# Nanobody design against a putative quinol monooxygenase

The site on this putative quinol monooxygenase from Acidocella sp. is a largely nonpolar stretch of helix beside a strand, with few charged side chains. A binder has to fit small aliphatic residues and prolines while also satisfying any polar groups it buries. All structures and changes in binding described here come from computation, not experiment.

Target sequence: MAQSEQIHVFAILIAQPGKEQILRDALLAMIEPTKKEPGCISYMIHQDQKNPAAFYFFEIYKDQAATDFHMGSPYLAALVDEVGPILTAPPVIAQTKLIGGS

Starting nanobody: QVQLVESGGGLVQTGDSLRLSCAASGRTDSINVMGWFRQAPGKERELVAAINWSGDETYYADFAKGRFTISRDNAKNMLYLRMSSLKPEDTAVYYCAARVLSLRNRRLIVEKYWGQGTQVTVSS

Here is the predicted structure of the unmutated complex.
């Protein structure tokens, strides 16, 4: 297989008790600006079915430069400032390469 | 470590323009976002504008839209703020800021660096 340049990003954010809806609304607002990024291929946000405070991201960027672009965006910085105080812990983020699948 | 030094502040009159500069040094390759904040006497520090350090994406506070322009020159590690149509309410100390987002054990670490500030005073 040719080496893919794509970066698959997984992230986890967990709201403090009573902050679930506030976090949800803030995270959903990221979709519009992120989908306008030239290198963003996919930007999906999921809520855990059993723990409504837990949110999972699956994001795909065309290469590392596109990933760095997203990480440096002012609207991501604003999100982090807004939601940081209502999270149980700093977000978990993993930048990954696809190594297999069907 | 990132060090930030502002310059270009001063006393101007209502309607004037002014350009602020910020020189960044140190680990500038690790910067994700740079921006300008301001703090008027008796008020909290507030964001004025920010720019993606890897591209030209920008963000402006509502009071700055249409009057202020943020820009950068990464070859010189310089951040700029051009302010036009200045008003007395723009009087404040303006701070250059840099944000580094990094991962430690896959947890997001946010580091913020600040300059010393430069005074802008807009008279009637």
């Amino acid at each position: 297989m040719a080496q893919s340049e794509q970066i698959h990003v997984f992230a986890i954010l967990i709201a403090q008790p009573g902050k679930e809806q506030i976090l949800r609304d803030a995270l959903l607002a990221m979709i519009e600006p992120t989908k306008k990024e030239p290198g963003c291929i996919s930007y999906m946000i999921h809520q855990d079915q059993k723990n409504p405070a837990a949110f999972y991201f699956f994001e795909i960027y065309k290469d590392q430069a596109a990933t760095d672009f997203h990480m440096g965006s002012p609207y991501l910085a604003a999100l982090v400032d807004e939601v940081g105080p209502i999270l149980t812990a700093p977000p978990v983020i993993a930048q990954t390469k696809l190594i297999g699948g069907s | 470590q990132v060090q930030l030094v502002e310059s270009g502040g001063g006393l101007v009159q209502t309607g004037d323009s002014l350009r602020l500069s910020c020189a960044a040094s140190g680990r500038t390759d690790s910067i994700n976002v740079m921006g300008w904040f301001r703090q008027a006497p008796g008020k909290e520090r507030e964001l004025v504008a920010a720019i993606n350090w890897s591209g030209d994406e920008t963000y402006y506070a509502d009071f700055a839209k249409g009057r202020f322009t943020i820009s950068r020159d990464n070859a010189k590690n310089m951040l700029y703020l051009r302010m036009s149509s200045l008003k007395p309410e723009d009087t404040a100390v303006y701070y250059c800021a840099a944000r580094v987002l990094s991962l430690r054990n896959r947890r997001l670490i946010v580091e913020k660096y600040w300059g010393q500030g430069t005074q802008v005073t807009v008279s009637s």

Residues are numbered sequentially along each chain, not by an antibody scheme. Mutations are always in the binder, and each step is made from, and compared with, the best design so far.

Step 1. N32V, I51M, N52K and L108R are made together. Binder Asn32 grazes target Met71 and Gly72, Ile51 has no steady contact, and Asn52 rests on Gly72 and hydrogen-bonds to the Phe69 backbone. In CDR3, Leu108 packs against target Val80, Pro91 and Ile93 and pairs its backbone with Pro91. Predicted affinity decreases sharply, and no reliable pose emerges. Putting arginine in leucine's nonpolar seat is a plausible cause, though the other mutations may contribute.

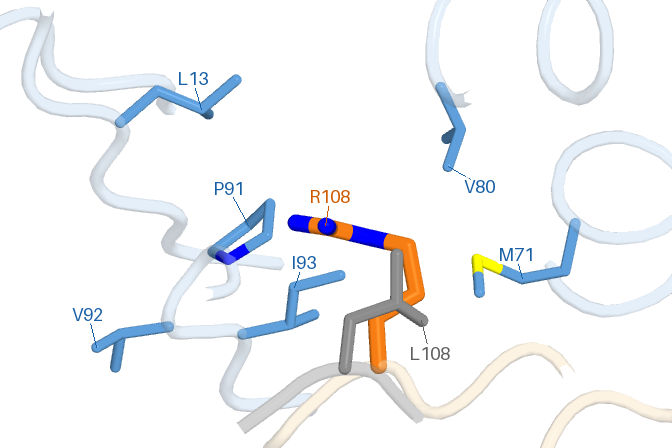
L108R overlaid on the earlier pose near target Val80, Pro91 and Ile93, with the old side chain gray, the new one orange and target residues blue. Throughout, dashed lines are the polar contacts of just the one model drawn; the text goes by what most predictions agree on, which may be fewer bonds.

Step 2. The mutations are N32L, A50I, E57M and K112E. Binder Asn32 brushes target Met71 and Gly72, Ala50 sits on Pro74, Glu57 lies along Phe69, Ser73, Pro74 and Tyr75, and Lys112 forms a salt bridge with Asp81. The set is predicted to be very damaging, leaving the binder's placement uncertain. Glu112 may repel target Asp81 and Ile50 may crowd Pro74, but neither effect is isolated.

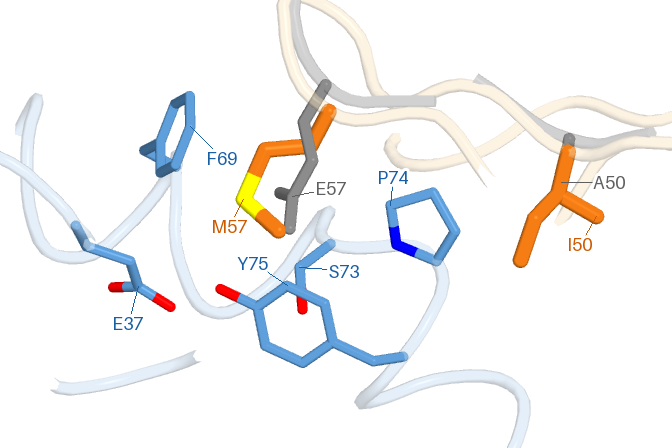
E57M and A50I overlaid on the earlier pose, with target Phe69, Ser73, Pro74 and Tyr75.

Step 3. L103W enlarges a CDR3 leucine that packs against target Ile93. Predicted binding is weaker, and the complex cannot be modelled with confidence. Tryptophan is still hydrophobic, so its broad, rigid ring may simply fit this spot less well.

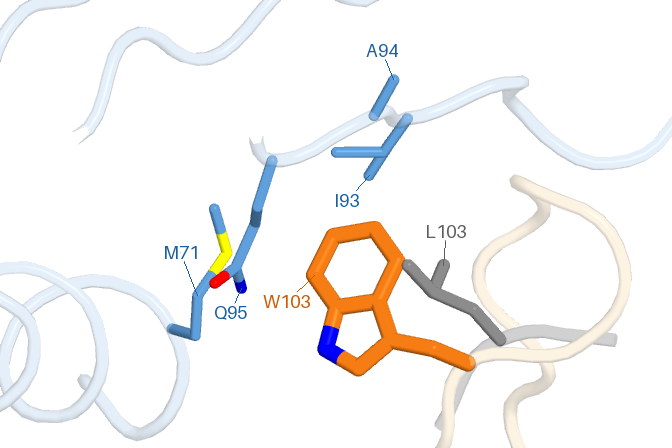
L103W with target Met71, Ile93, Ala94 and Gln95.

Step 4. R99I replaces a CDR3 arginine that packs on target Ala77, hydrogen-bonds to its backbone and forms a salt bridge with Asp81. Predicted affinity increases, and R99I is carried forward. Ile99 itself only grazes Ala77. Binder Val33 moves from Gly72 to Pro74 and Ala77, and framework Phe37 reaches Asp81, while the Asn52 hydrogen bond and the Leu101 contact with Met71 disappear. Removing a long, charged side chain may let the surrounding residues settle better on the helix.

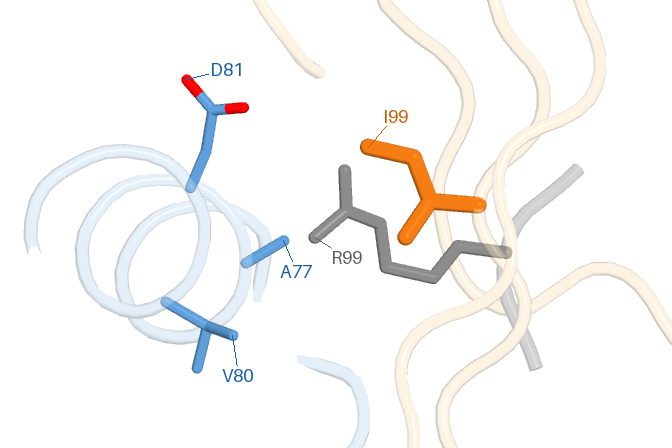
R99I with target Ala77, Val80 and Asp81.

Step 5. L103R puts a positive charge in place of the binder leucine lying on target Ile93. Predicted binding is much weaker, with no dependable pose. Together with the tryptophan result, this suggests that the position suits a nonpolar side chain of moderate size.

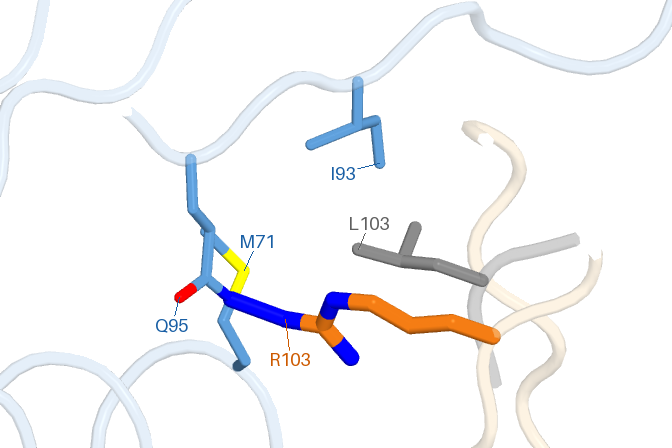
L103R with target Met71, Ile93 and Gln95.

Step 6. R106K exchanges one basic residue for another in CDR3, where Arg106 makes a backbone-to-backbone hydrogen bond with target Ile93. Predicted affinity falls steeply, and the binder has no well-defined position. The contacts do not explain this, since lysine offers the same backbone groups.

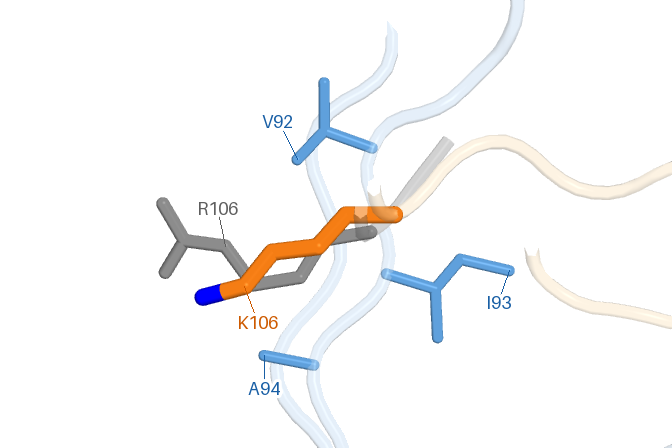
R106K with target Val92, Ile93 and Ala94.

Step 7. This step combines V33N, I99L and R107M. Binder Val33 packs on target Pro74 and Ala77, and Ile99 skims Ala77. Arg107 lies against Pro90 and Val92 and hydrogen-bonds to the Pro90 backbone. The combination is predicted to be highly damaging and yields no trustworthy pose. Asparagine may suit the nonpolar helix face poorly, and methionine cannot donate a side-chain hydrogen bond, but their shares are unknown.

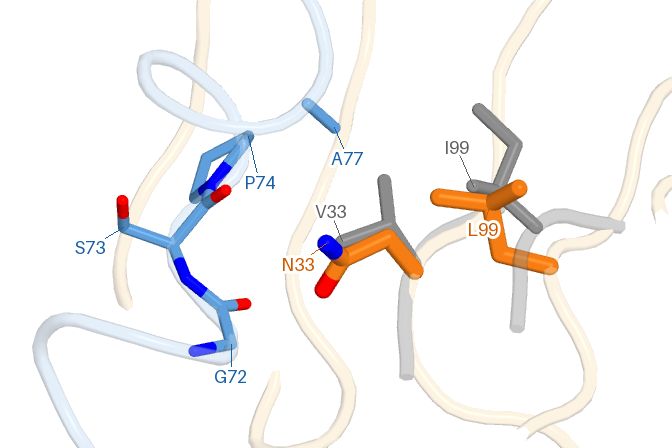
V33N and I99L overlaid on the earlier pose, with target Gly72, Ser73, Pro74 and Ala77.

Step 8. I51F alters a CDR2 residue that has only slight contact with target Pro74. There is a large decrease in predicted affinity, and no convincing complex forms in the model. This position usually faces into a nanobody's core, so the larger ring may disturb the support for CDR2.

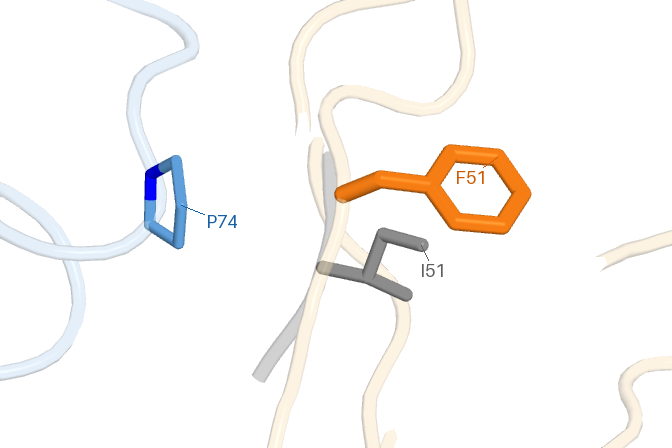
I51F with target Pro74.

Step 9. E57Y, L101Y and V110T enter together. Binder Glu57 packs on target Phe69 and Pro74, Leu101 on Ala77, and Val110 on Val80. The trio is predicted to be advantageous and becomes the best design so far. The pose shifts: Tyr57 spreads over target Pro38, Gly39, Ala65, Ala66 and Phe69 and hydrogen-bonds to Asp63. Tyr101 packs on Asp68, Met71 and Gly72, with hydrogen bonds to Asp68 and Gln95, and Thr110 touches Ala77. Binder Val33 moves to Phe69 and Gly72, and Phe37 to Pro74. The tyrosines probably help by combining broad packing with a polar tip, although neither is tested alone.

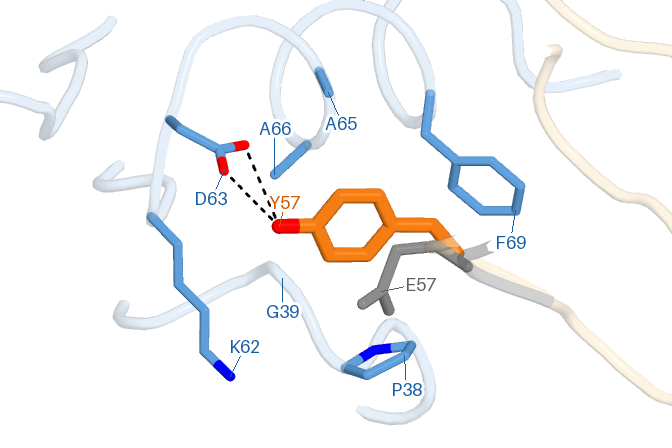
E57Y, with the old binder laid onto the new pose, near target Pro38, Gly39, Asp63, Ala65, Ala66 and Phe69.

Step 10. Y57G, Y101L, R106Y and T110V are combined. Binder Tyr57 and Tyr101 hold the packing and hydrogen bonds just described, Arg106 lies on target Val92 and pairs with Ile93, and Thr110 touches Ala77. Predicted binding is far weaker. In another shift of pose, Gly57 only brushes Pro74 and Leu101 only brushes Met71. Tyr106 keeps the backbone bond and meets Ala94, Val110 returns to Val80, and binder Arg107 and Leu108 gain hydrogen bonds to the strand region. Those gains apparently cannot offset the lost packing, including that of binder Leu47, Ala50 and Tyr59.

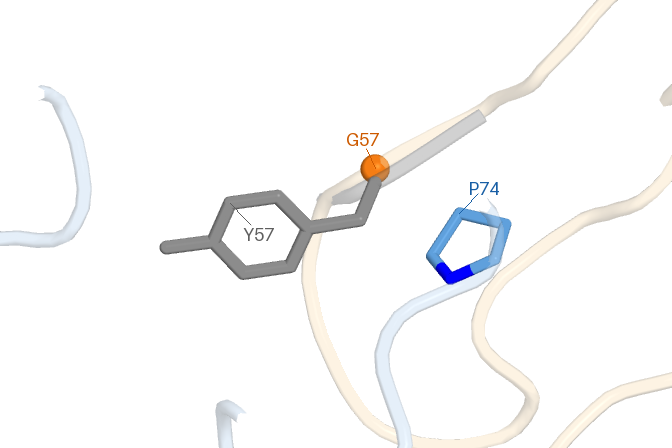
Y57G, with the old binder laid onto the new pose, near target Pro74.

Step 11. The changes are Y57I, Y101L, L103Q and R107I. Besides the two tyrosines, bonded to target Asp63, Asp68 and Gln95, they replace Leu103 on Ile93 and Gln95, and Arg107 on Pro90. Predicted affinity drops greatly, and the pose is unresolved. Losing the tyrosine contacts while making position 103 polar may weaken both the helix and strand sides of the interface.

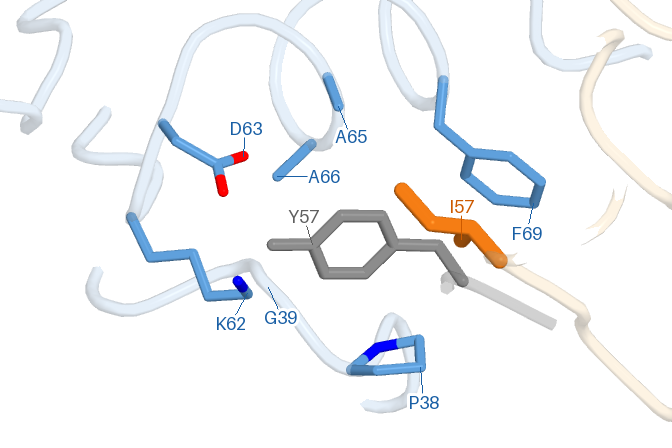
Y57I with target Pro38, Gly39, Asp63, Ala65, Ala66 and Phe69.

Step 12. T110R lengthens a CDR3 residue that rests on target Ala77. The mutation is predicted to be severely damaging. Yet Arg110 packs on Ala77 and Val80, hydrogen-bonds to the Ala77 backbone and forms a salt bridge with Asp81, while binder Tyr101 loses Gly72. These contacts alone do not account for the decline. They resemble those of the original Arg99, so the cost of stripping water from an arginine here may exceed what it earns.

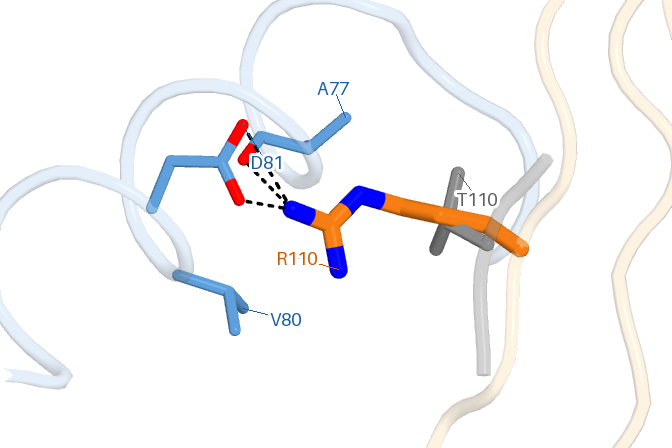
T110R with target Ala77, Val80 and Asp81.

Step 13. I51M, R106S and T110V are applied. Binder Ile51 grazes target Phe69, Arg106 packs on Val92 and pairs with Ile93, and Thr110 sits on Ala77. Predicted binding weakens markedly. Met51 and Val110 keep their predecessors' contacts, and Ser106 retains the backbone bond but loses Val92. So small a change at the interface leaves the size of the effect unexplained.

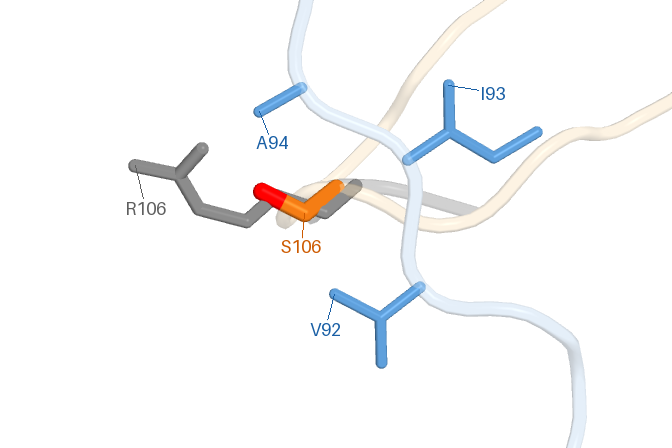
R106S with target Val92, Ile93 and Ala94.

Step 14. This variant carries N52Y, T58F, I99S and Y101V. Binder Asn52 lightly touches target Ala65 and Phe69, and Thr58 lightly touches Pro38 and Phe69. Ile99 packs on Gly72 and Pro74, while Tyr101 bonds to Asp68 and Gln95. A large loss of affinity is predicted. Tyr52 gains packing and a hydrogen bond to Asp68, Phe58 remains peripheral, and Ser99 bonds to the Gly72 backbone. Val101 keeps only Met71, and binder Thr110 leaves Ala77. Shrinking two CDR3 side chains may cost more than the new hydrogen bonds return.

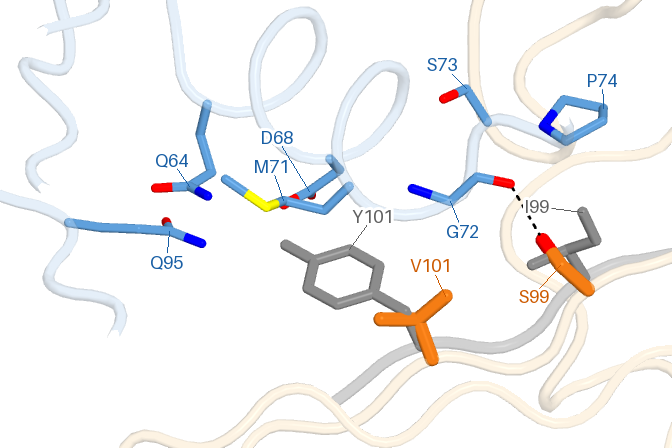
Y101V and I99S with target Asp68, Met71, Gly72, Pro74 and Gln95.

Step 15. Y57L, V100R, Y101L and R106N are introduced. Binder Tyr57 covers the patch around target Ala65 and bonds to Asp63, and Tyr101 bonds to Asp68 and Gln95. Val100 has no steady contact, and Arg106 meets Val92 and Ile93. Predicted affinity increases greatly, and all four mutations are kept. The pose shifts, with binder Val33 back on Pro74 and Ala77, and Phe37 back on Asp81. Leu57 packs on Phe69, Pro74 and Tyr75, Leu101 on Ala77, and Asn106 on Ala94 while still pairing with Ile93. Arg100 makes no lasting contact. Leucine may suit the nonpolar patch first occupied by Glu57, but the gain belongs to the whole set. Y101L also appears in steps 10 and 11, so it does not ensure a gain.

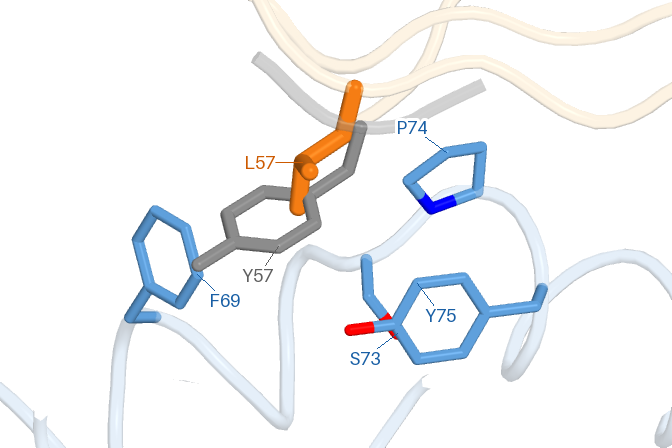
Y57L, with the old binder laid onto the new pose, near target Phe69, Ser73, Pro74 and Tyr75.

Step 16. L57T shortens the CDR2 side chain that lies on target Phe69, Pro74 and Tyr75. It is predicted to be tolerated, with binding about unchanged, and the best design so far retains leucine. Thr57 keeps Pro74 and Tyr75 but loses Phe69, which suggests that this last contact is dispensable.

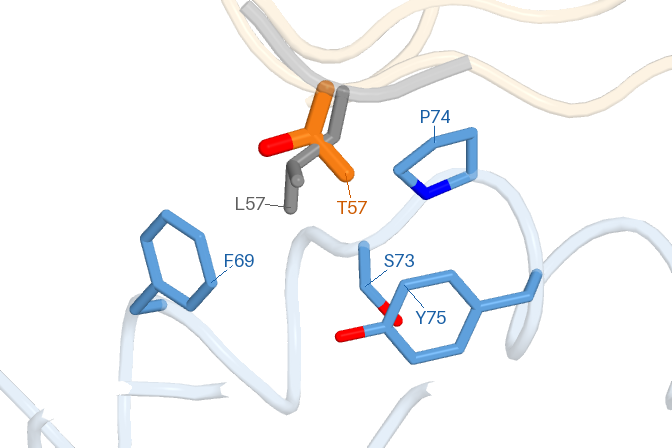
L57T with target Phe69, Ser73, Pro74 and Tyr75.

Step 17. I51P, N52K, L101A and L103D are tried together. Binder Ile51 skims target Pro74, and Asn52 skims Phe69, Gly72 and Pro74. Leu101 packs on Ala77, and Leu103 on Met71, Ile93 and Gln95. Predicted binding is far weaker, without a credible pose. A carboxylate at 103 would face mostly nonpolar neighbors and proline could distort the start of CDR2, though no single cause can be assigned.

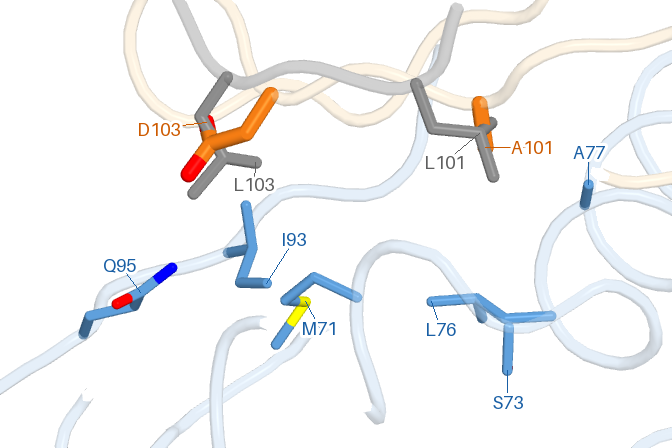
L101A and L103D with target Met71, Ala77, Ile93 and Gln95.

Step 18. The mutations are N32T, A50W, N52W and N106L. Binder Asn32 rests on target Gly72 and Ala50 on Pro74, Asn52 brushes the same stretch, and Asn106 pairs with Ile93 and touches Ala94. Predicted affinity decreases substantially, and the binder cannot be placed with confidence. Two tryptophans may be too bulky where the helix approaches so closely.

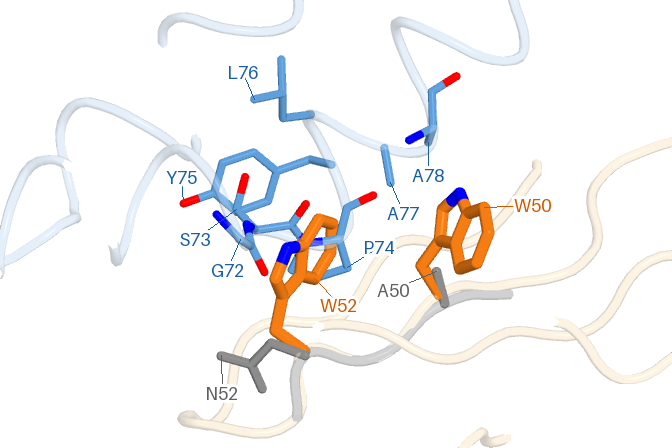
N52W and A50W overlaid on the earlier pose, with target Gly72, Ser73, Pro74, Tyr75 and Ala77.

The best design overall comes from step 15 and differs from the start by E57L, R99I, V100R, R106N and V110T. Its predicted binding is far stronger than the starting nanobody's, and its interface is modelled with confidence.

Final nanobody: QVQLVESGGGLVQTGDSLRLSCAASGRTDSINVMGWFRQAPGKERELVAAINWSGDLTYYADFAKGRFTISRDNAKNMLYLRMSSLKPEDTAVYYCAAIRLSLRNNRLITEKYWGQGTQVTVSS

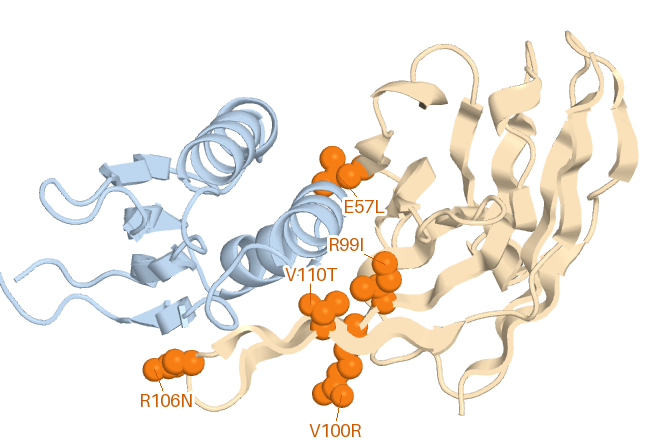
The final complex, with the target pale blue, the binder pale orange and side chains that differ from the start as orange spheres.

The predictions favor compact, largely nonpolar packing on the target helix around Pro74, Tyr75, Ala77 and Ala78. Binder Val33, Ala50, Leu57, Tyr59 and Leu101 provide it, helped by framework Phe37 and Leu47. Threonine serves about as well as leucine at 57, and isoleucine is preferred to arginine at 99. Tyrosines at 57 and 101 accompany an alternative pose that the final design surpasses.

On the strand side, the predictions favor medium aliphatic side chains: binder Leu103 against target Met71, Ile93 and Gln95, and Leu108 against Val80, Pro91 and Ile93. Backbone hydrogen bonds from binder Asn106 and Leu108 align CDR3, while Arg107 bonds to target Pro90 and Lys112 pairs with Asp81. The case for keeping 107, 108 and 112 rests on these contacts and on combined mutations only.

The single mutations argue against tryptophan or arginine at binder position 103, phenylalanine at 51, lysine at 106 and arginine at 110. Bulky residues at 50 and 52 are suspect but never isolated. Above all, an extra salt bridge to target Asp81 is no assurance of stronger predicted binding, because both comparisons that isolate an arginine aimed there favor the smaller, uncharged residue.